The starting design is a 76-residue minibinder that lays its strands across helices and loops of the target, a bacterial bifunctional deaminase-reductase C-terminal domain-containing protein from Bacteroidota. All structures and binding outcomes here are computed, not measured.

Target sequence: MKTILIFVSTLDGKVTKWGNPHVKLWSSHQDQDYYKNVWNESRLIVMGSTTFNAETFNPSTHHQLIVMTRQPDTYKGLQVPNQIEFTNESPAEIFTRFNNKGYEQMLVVGGPHIATSFLKEQLIDELWLTLEPKIFGTGGNFVTDVNLDINLHLIHCEKVNEQGTLITKYTVLKNKIKL

Starting design: MKELEKFFRQHGAEVEVDEDGNFFVYYKNKFIRVFGSPGKPSFVVFIKDISSDDPEEVLLQSKEEVKEKFLEVISR

Here is the predicted structure of the unmutated complex.
């Protein structure tokens, strides 16, 4: 199963504007259209509870949302069978479960804790990063403040507007030492 | 839910109402998400501070508990 980590960030790596969780207030129209197309084509989507709570996600028979939370029982009333699930499983447990079900792709949409956990377990095959030509100085980071040393190989880079929004895709190079 | 919206705004919070009548609540560096349950007195409440990596996720059993929780959060 191919696992993709997708983000939009500023040039200085901020995924929120000064603590406001609404990415659509500052991300380009081109990123929003791109992200919507990726979302609509995805059958399996994994996110953290911060991401889930930051916007409205409608149930859909087209895909399954997996929300990673330390308190899945709190969210029982929000579950929708085969459409919205809440879990405290690890990245590896989620990967194994859906790989065994025959899913070909898993889209990981963040936040930073979920992204960092998947990267540390070497479960990300590709990084799809939209870079907005902005600097916020403060805000949420794209990964948590931990030691990471992950090499990437650029496979796609496209300037998509006059302001210089870049849609990029990288292969995530895995270490030979298994964890 | 209109009672909670009025309460949050009266205490200086910015409130957005989603398509289902649930709340996004903003107060200084705090973000609060509130889901009501149709036909049930329960509320799912998510609280995040910009300075913390540890969100709070609670199930509350009344509008009064939600108001009390909100007042506690904004006083931190």

The binder's Phe24, Phe31, Arg33, Phe35 and Phe46 cover the target's largely helical stretch from Ser49 to Glu55, while its Val44 and Glu57 reach a second helix around target Tyr75. Each mutant is built on the best design so far, the incumbent. Residues are the binder's unless assigned to the target.

## Mutant 1: position 26

Valine goes in place of Tyr26, a strand residue that hydrogen-bonds to target His22. This replacement greatly weakens predicted affinity. No reliable bound structure emerges, but valine probably lacks both the reach and the hydroxyl needed to engage the histidine.

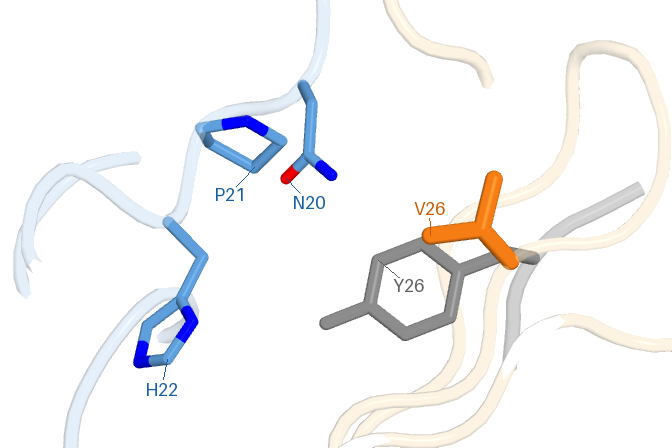
Valine (orange) in place of Tyr26 (gray), with target Asn20, Pro21 and His22 in blue. Each close-up shows one of several predicted models, with close polar atoms joined by dashes; the text goes by what most predictions agree on, which may be fewer bonds.

## Mutant 2: position 55

Asparagine goes in place of Pro55, a loop residue grazing target Thr50. Benchmarked against the incumbent, the mutant ranks far lower for predicted binding. Its placement is uncertain, and so faint a contact cannot explain the loss; proline may hold the loop in shape.

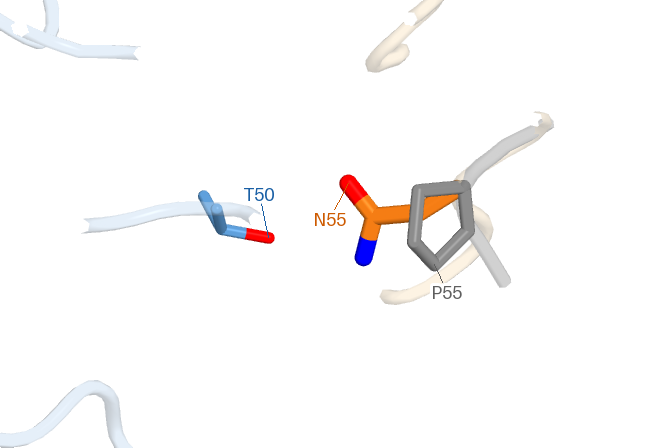
Asparagine in place of Pro55, overlaid on the incumbent's pose near target Thr50.

## Mutant 3: positions 33 and 46

Valines go in place of Arg33, which hydrogen-bonds to the backbone of target Asn53, and Phe46, which rests on target Ser49, Thr50 and Asn53. The outcome for modelled engagement is a large loss. The complex is not reliably predicted. Short side chains may leave the helix uncovered, though neither replacement can be singled out.

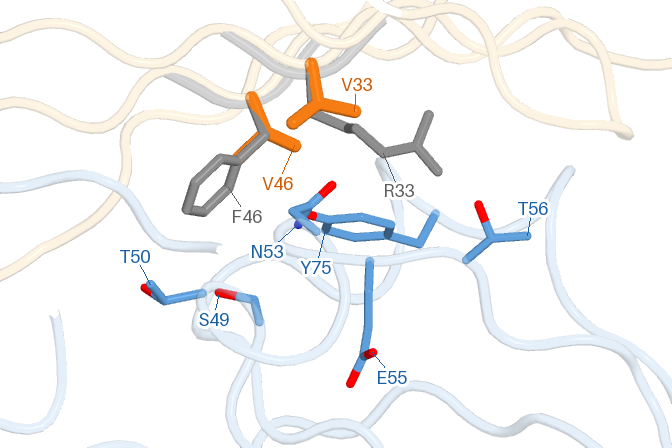
Valines in place of Arg33 and Phe46, overlaid on the incumbent's pose near target Ser49, Thr50 and Asn53.

## Mutant 4: position 19

Lysine goes in place of Glu19, a loop residue brushing target Asn58. The result is predicted to bind more tightly and becomes the incumbent. Lys19 lies against target Thr56 and hydrogen-bonds to target Asn58, suggesting that a long, flexible donor suits this polar loop.

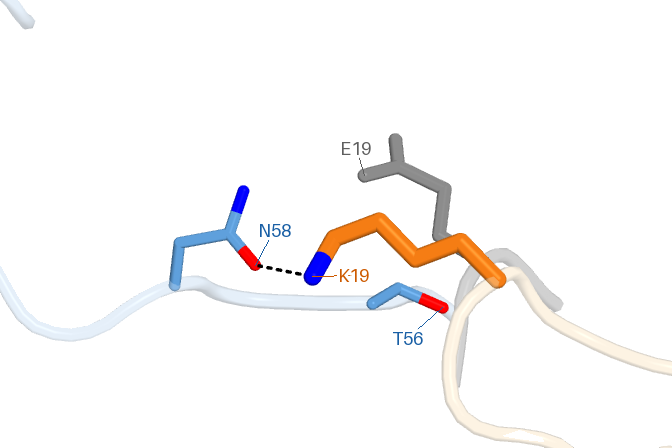
Lysine in place of Glu19, with target Thr56 and Asn58.

## Mutant 5: positions 19 and 58

Methionine goes in place of Lys19, the partner of target Thr56 and Asn58, and threonine in place of Val58, which skims target Thr74. The computed verdict is a large loss. Thr58 keeps that faint contact, while Met19 merely brushes target Asn58. Losing lysine's hydrogen bond is a plausible cause, but threonine may contribute.

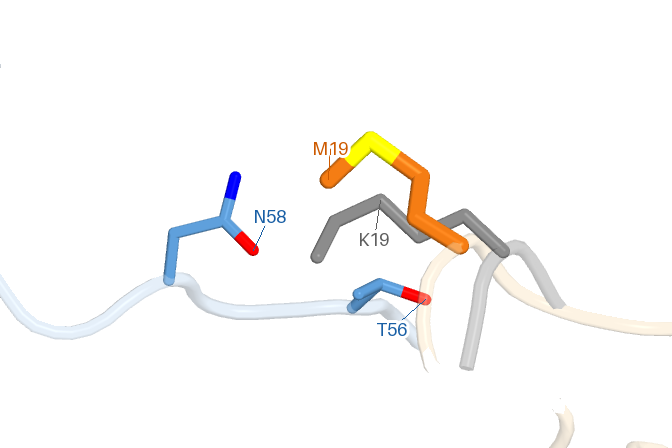
Methionine in place of Lys19, with target Thr56 and Asn58.

## Mutant 6: positions 24 and 33

Glutamine goes in place of Phe24, which covers target Ala54 and Glu55, and lysine in place of Arg33, which now bonds to the target backbone at Asn53 and Glu55. Together they sharply weaken predicted affinity. Lys33 keeps both bonds, Gln24 bonds to the backbone of target Ala54, and Asp18 gains a bond to target Thr56. These additions apparently cannot make up for the aromatic ring, arginine's broad tip, or both.

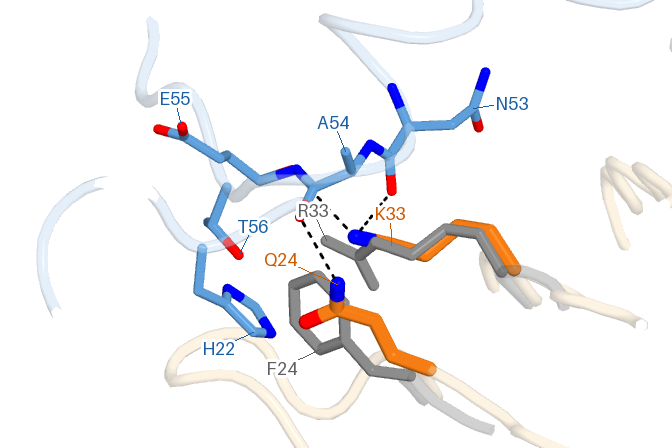
Glutamine in place of Phe24 and lysine in place of Arg33, with target Asn53, Ala54 and Glu55.

## Mutant 7: positions 24 and 35

Valine goes in place of Phe24, over target Ala54 and Glu55, and tyrosine in place of Phe35, against target Phe52 and Leu78. Beside the incumbent, this mutant ranks far lower for predicted binding. Val24 makes no lasting contact, while Tyr35 keeps target Leu78 but trades target Phe52 for a hydrogen bond to target Asn53. Either lost packing or a hydroxyl beside a greasy patch could be responsible.

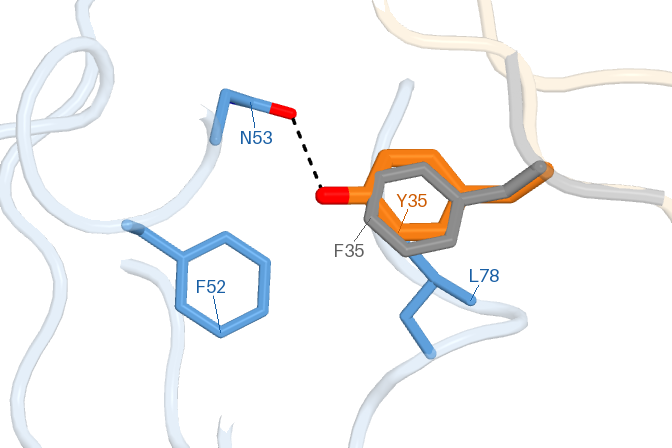
Tyrosine in place of Phe35, with target Phe52, Asn53 and Leu78.

## Mutant 8: positions 19 and 24

Tyrosine goes in place of Lys19, which meets target Thr56 and Asn58, and isoleucine in place of Phe24, which meets target Ala54 and Glu55. The outcome for computed engagement is a steep decline. With two contact sites altered and no dependable pose, the cause stays open.

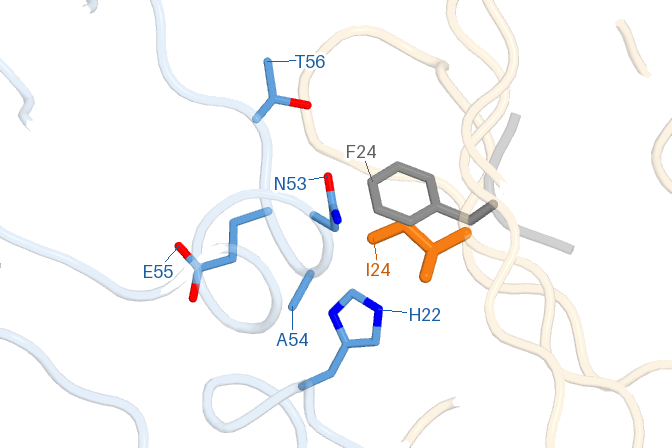
Isoleucine in place of Phe24, with target His22, Ala54 and Glu55.

## Mutant 9: positions 31 and 59

Isoleucine goes in place of Phe31, which sits on target Asn53 and Ala54, and histidine in place of Leu59, which grazes target Thr74. The pair yields a binder expected to be far looser than the incumbent. Its position is unresolved. A branched side chain may fit the helix less well than a flat ring, although histidine could share the blame.

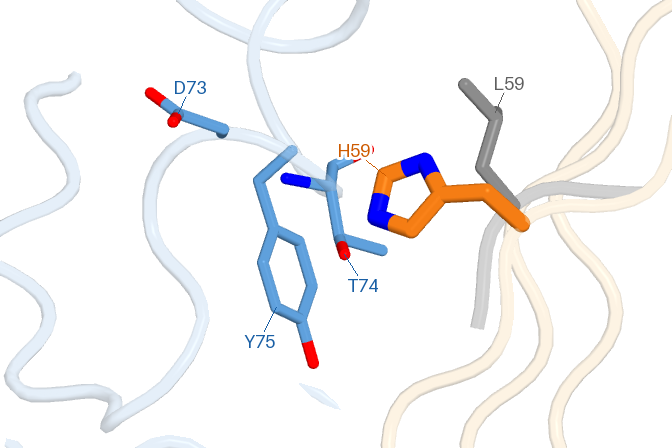
Histidine in place of Leu59, overlaid on the incumbent's pose near target Asp73, Thr74 and Tyr75.

## Mutant 10: position 31

Tryptophan alone goes in place of Phe31, beside target Asn53 and Ala54. The predicted verdict is a heavy loss. There is no trustworthy complex to inspect, but aromatic character is evidently not enough, and the larger ring may crowd the helix.

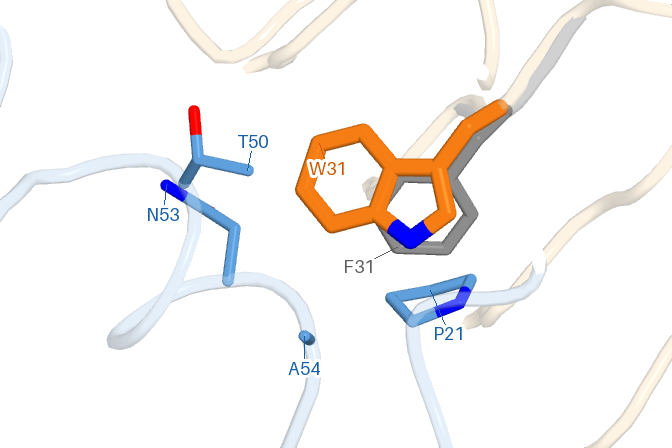
Tryptophan in place of Phe31, overlaid on the incumbent's pose near target Pro21, Asn53 and Ala54.

## Mutant 11: position 48

Leucine goes in place of Lys48, a strand residue leaning on target Thr50. This leaves predicted affinity about as it is, and the incumbent stays. Leu48 only skims the threonine, while Phe31 gains contact with target Pro21. The charge here seems dispensable.

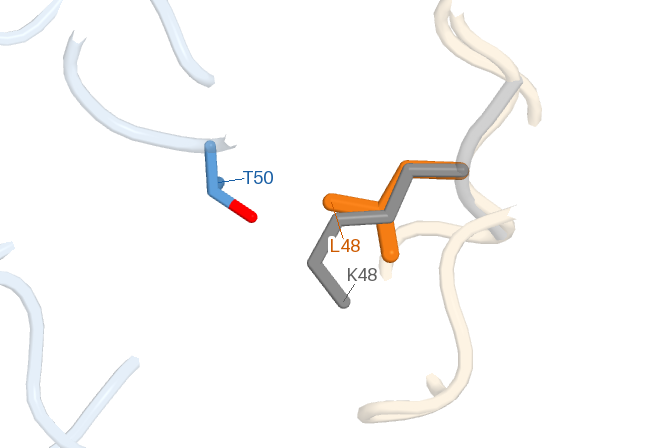
Leucine in place of Lys48, with target Thr50.

## Mutant 12: position 57

Leucine goes in place of Glu57, which hydrogen-bonds to target Ser49, Thr69 and Tyr75. Compared with the incumbent, the mutant ranks lower for modelled binding. Leu57 nestles against target Gln71, Thr74 and Tyr75, and its backbone bonds to that glutamine. This probably compensates only partly for a carboxylate that satisfies a cluster of hydroxyls.

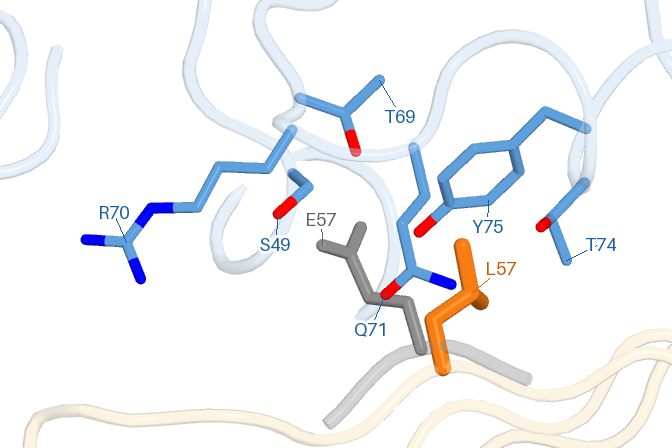
Leucine in place of Glu57, with target Ser49, Thr69, Gln71, Thr74 and Tyr75.

## Mutant 13: position 19

Tyrosine goes in place of Lys19, this time alone, at the contact with target Thr56 and Asn58. The outcome for predicted engagement is a large loss. No clear pose results, but a rigid ring may be unable to follow lysine's path. Mutant 8's loss therefore need not have come from its isoleucine.

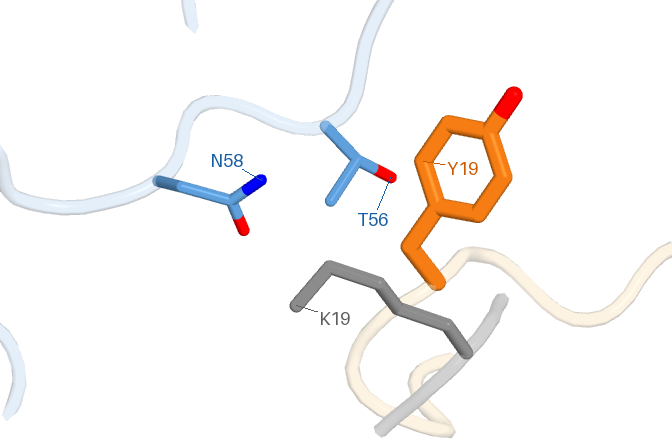
Tyrosine in place of Lys19, overlaid on the incumbent's pose near target Thr56 and Asn58.

## Mutant 14: positions 20 and 35

Asparagine goes in place of Asp20, which has no persistent target contact, and isoleucine in place of Phe35, which touches target Phe52 and Leu78. The resulting binder is predicted to be tighter, and both replacements carry forward. Asn20 takes over from Lys19 in bonding to target Asn58, Asp18 gains a bond to target Thr56, and Ile35 retains target Leu78. The rearranged polar network may explain the gain, but neither replacement is tested alone.

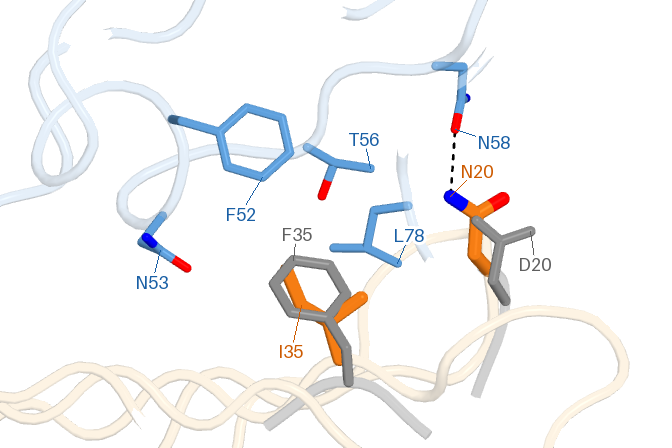
Asparagine in place of Asp20 and isoleucine in place of Phe35, with target Phe52, Thr56, Asn58 and Leu78.

## Mutant 15: positions 33 and 46

Lysine goes in place of Arg33, now also bonded to target Thr56, and tryptophan in place of Phe46, which lies on target Thr50 and Asn53. The computed verdict is a major loss. Lys33 holds the backbone bonds but misses target Thr56. Trp46 bonds to target Ser49, while Glu57 loses that partner and Lys19 and Lys48 lose their packing. The bulkier ring may be displacing its neighbours, though lysine could also matter.

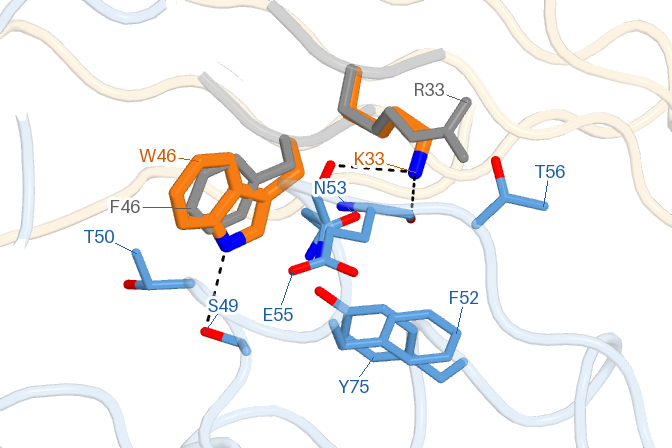
Lysine in place of Arg33 and tryptophan in place of Phe46, with target Ser49, Thr50, Asn53 and Thr56.

## Mutant 16: positions 20 and 46

Aspartate goes back in place of Asn20, the partner of target Asn58, and lysine in place of Phe46, over target Thr50 and Asn53. The combination severely weakens predicted affinity. The binding geometry is uncertain; burying a charge against the helix or undoing the loop's hydrogen bond could each be costly.

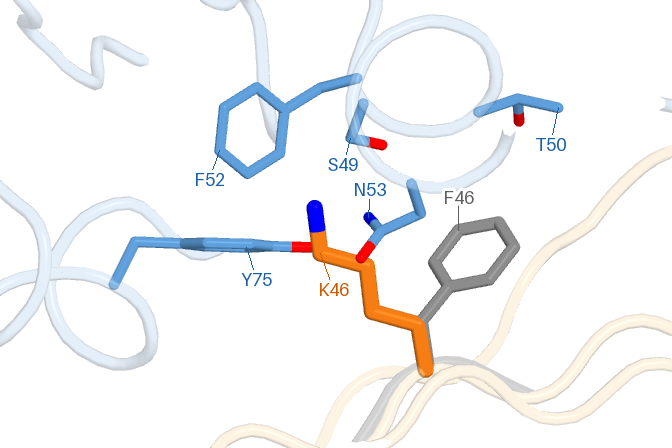
Lysine in place of Phe46, overlaid on the incumbent's pose near target Ser49, Thr50 and Asn53.

## What the predictions favor

Mutant 14 is the overall best, far ahead of the start in predicted binding and with a confidently modelled interface. It carries lysine in place of Glu19, asparagine in place of Asp20 and isoleucine in place of Phe35.

Final design: MKELEKFFRQHGAEVEVDKNGNFFVYYKNKFIRVIGSPGKPSFVVFIKDISSDDPEEVLLQSKEEVKEKFLEVISR

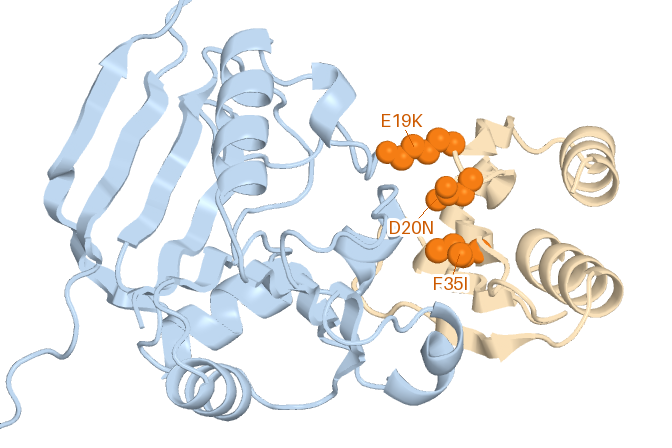
The final complex, with the target pale blue, the binder pale orange and side chains that differ from the start as orange spheres.

The predictions favor phenylalanines at 24, 31 and 46 around the helix bearing target Asn53, with arginine at 33 bonding to the target backbone. Of these, only position 31 is varied alone. Nonpolar Ile35 and Val44 suit the neighbouring patch at target Leu78.

Around this core, the favored side chains form hydrogen bonds: tyrosine at 26 for target His22, glutamate at 57 for target Ser49, Thr69 and Tyr75, and Asp18 and Asn20, flanking Lys19, for target Thr56 and Asn58. Position 48 accepts lysine or leucine, while Pro55 is best kept despite its minimal contact.

The predictions argue against valine at 26, leucine at 57, tyrosine at 19 and tryptophan at 31. Less directly, they discourage making the core rings smaller, larger or polar, even when a new hydrogen bond appears.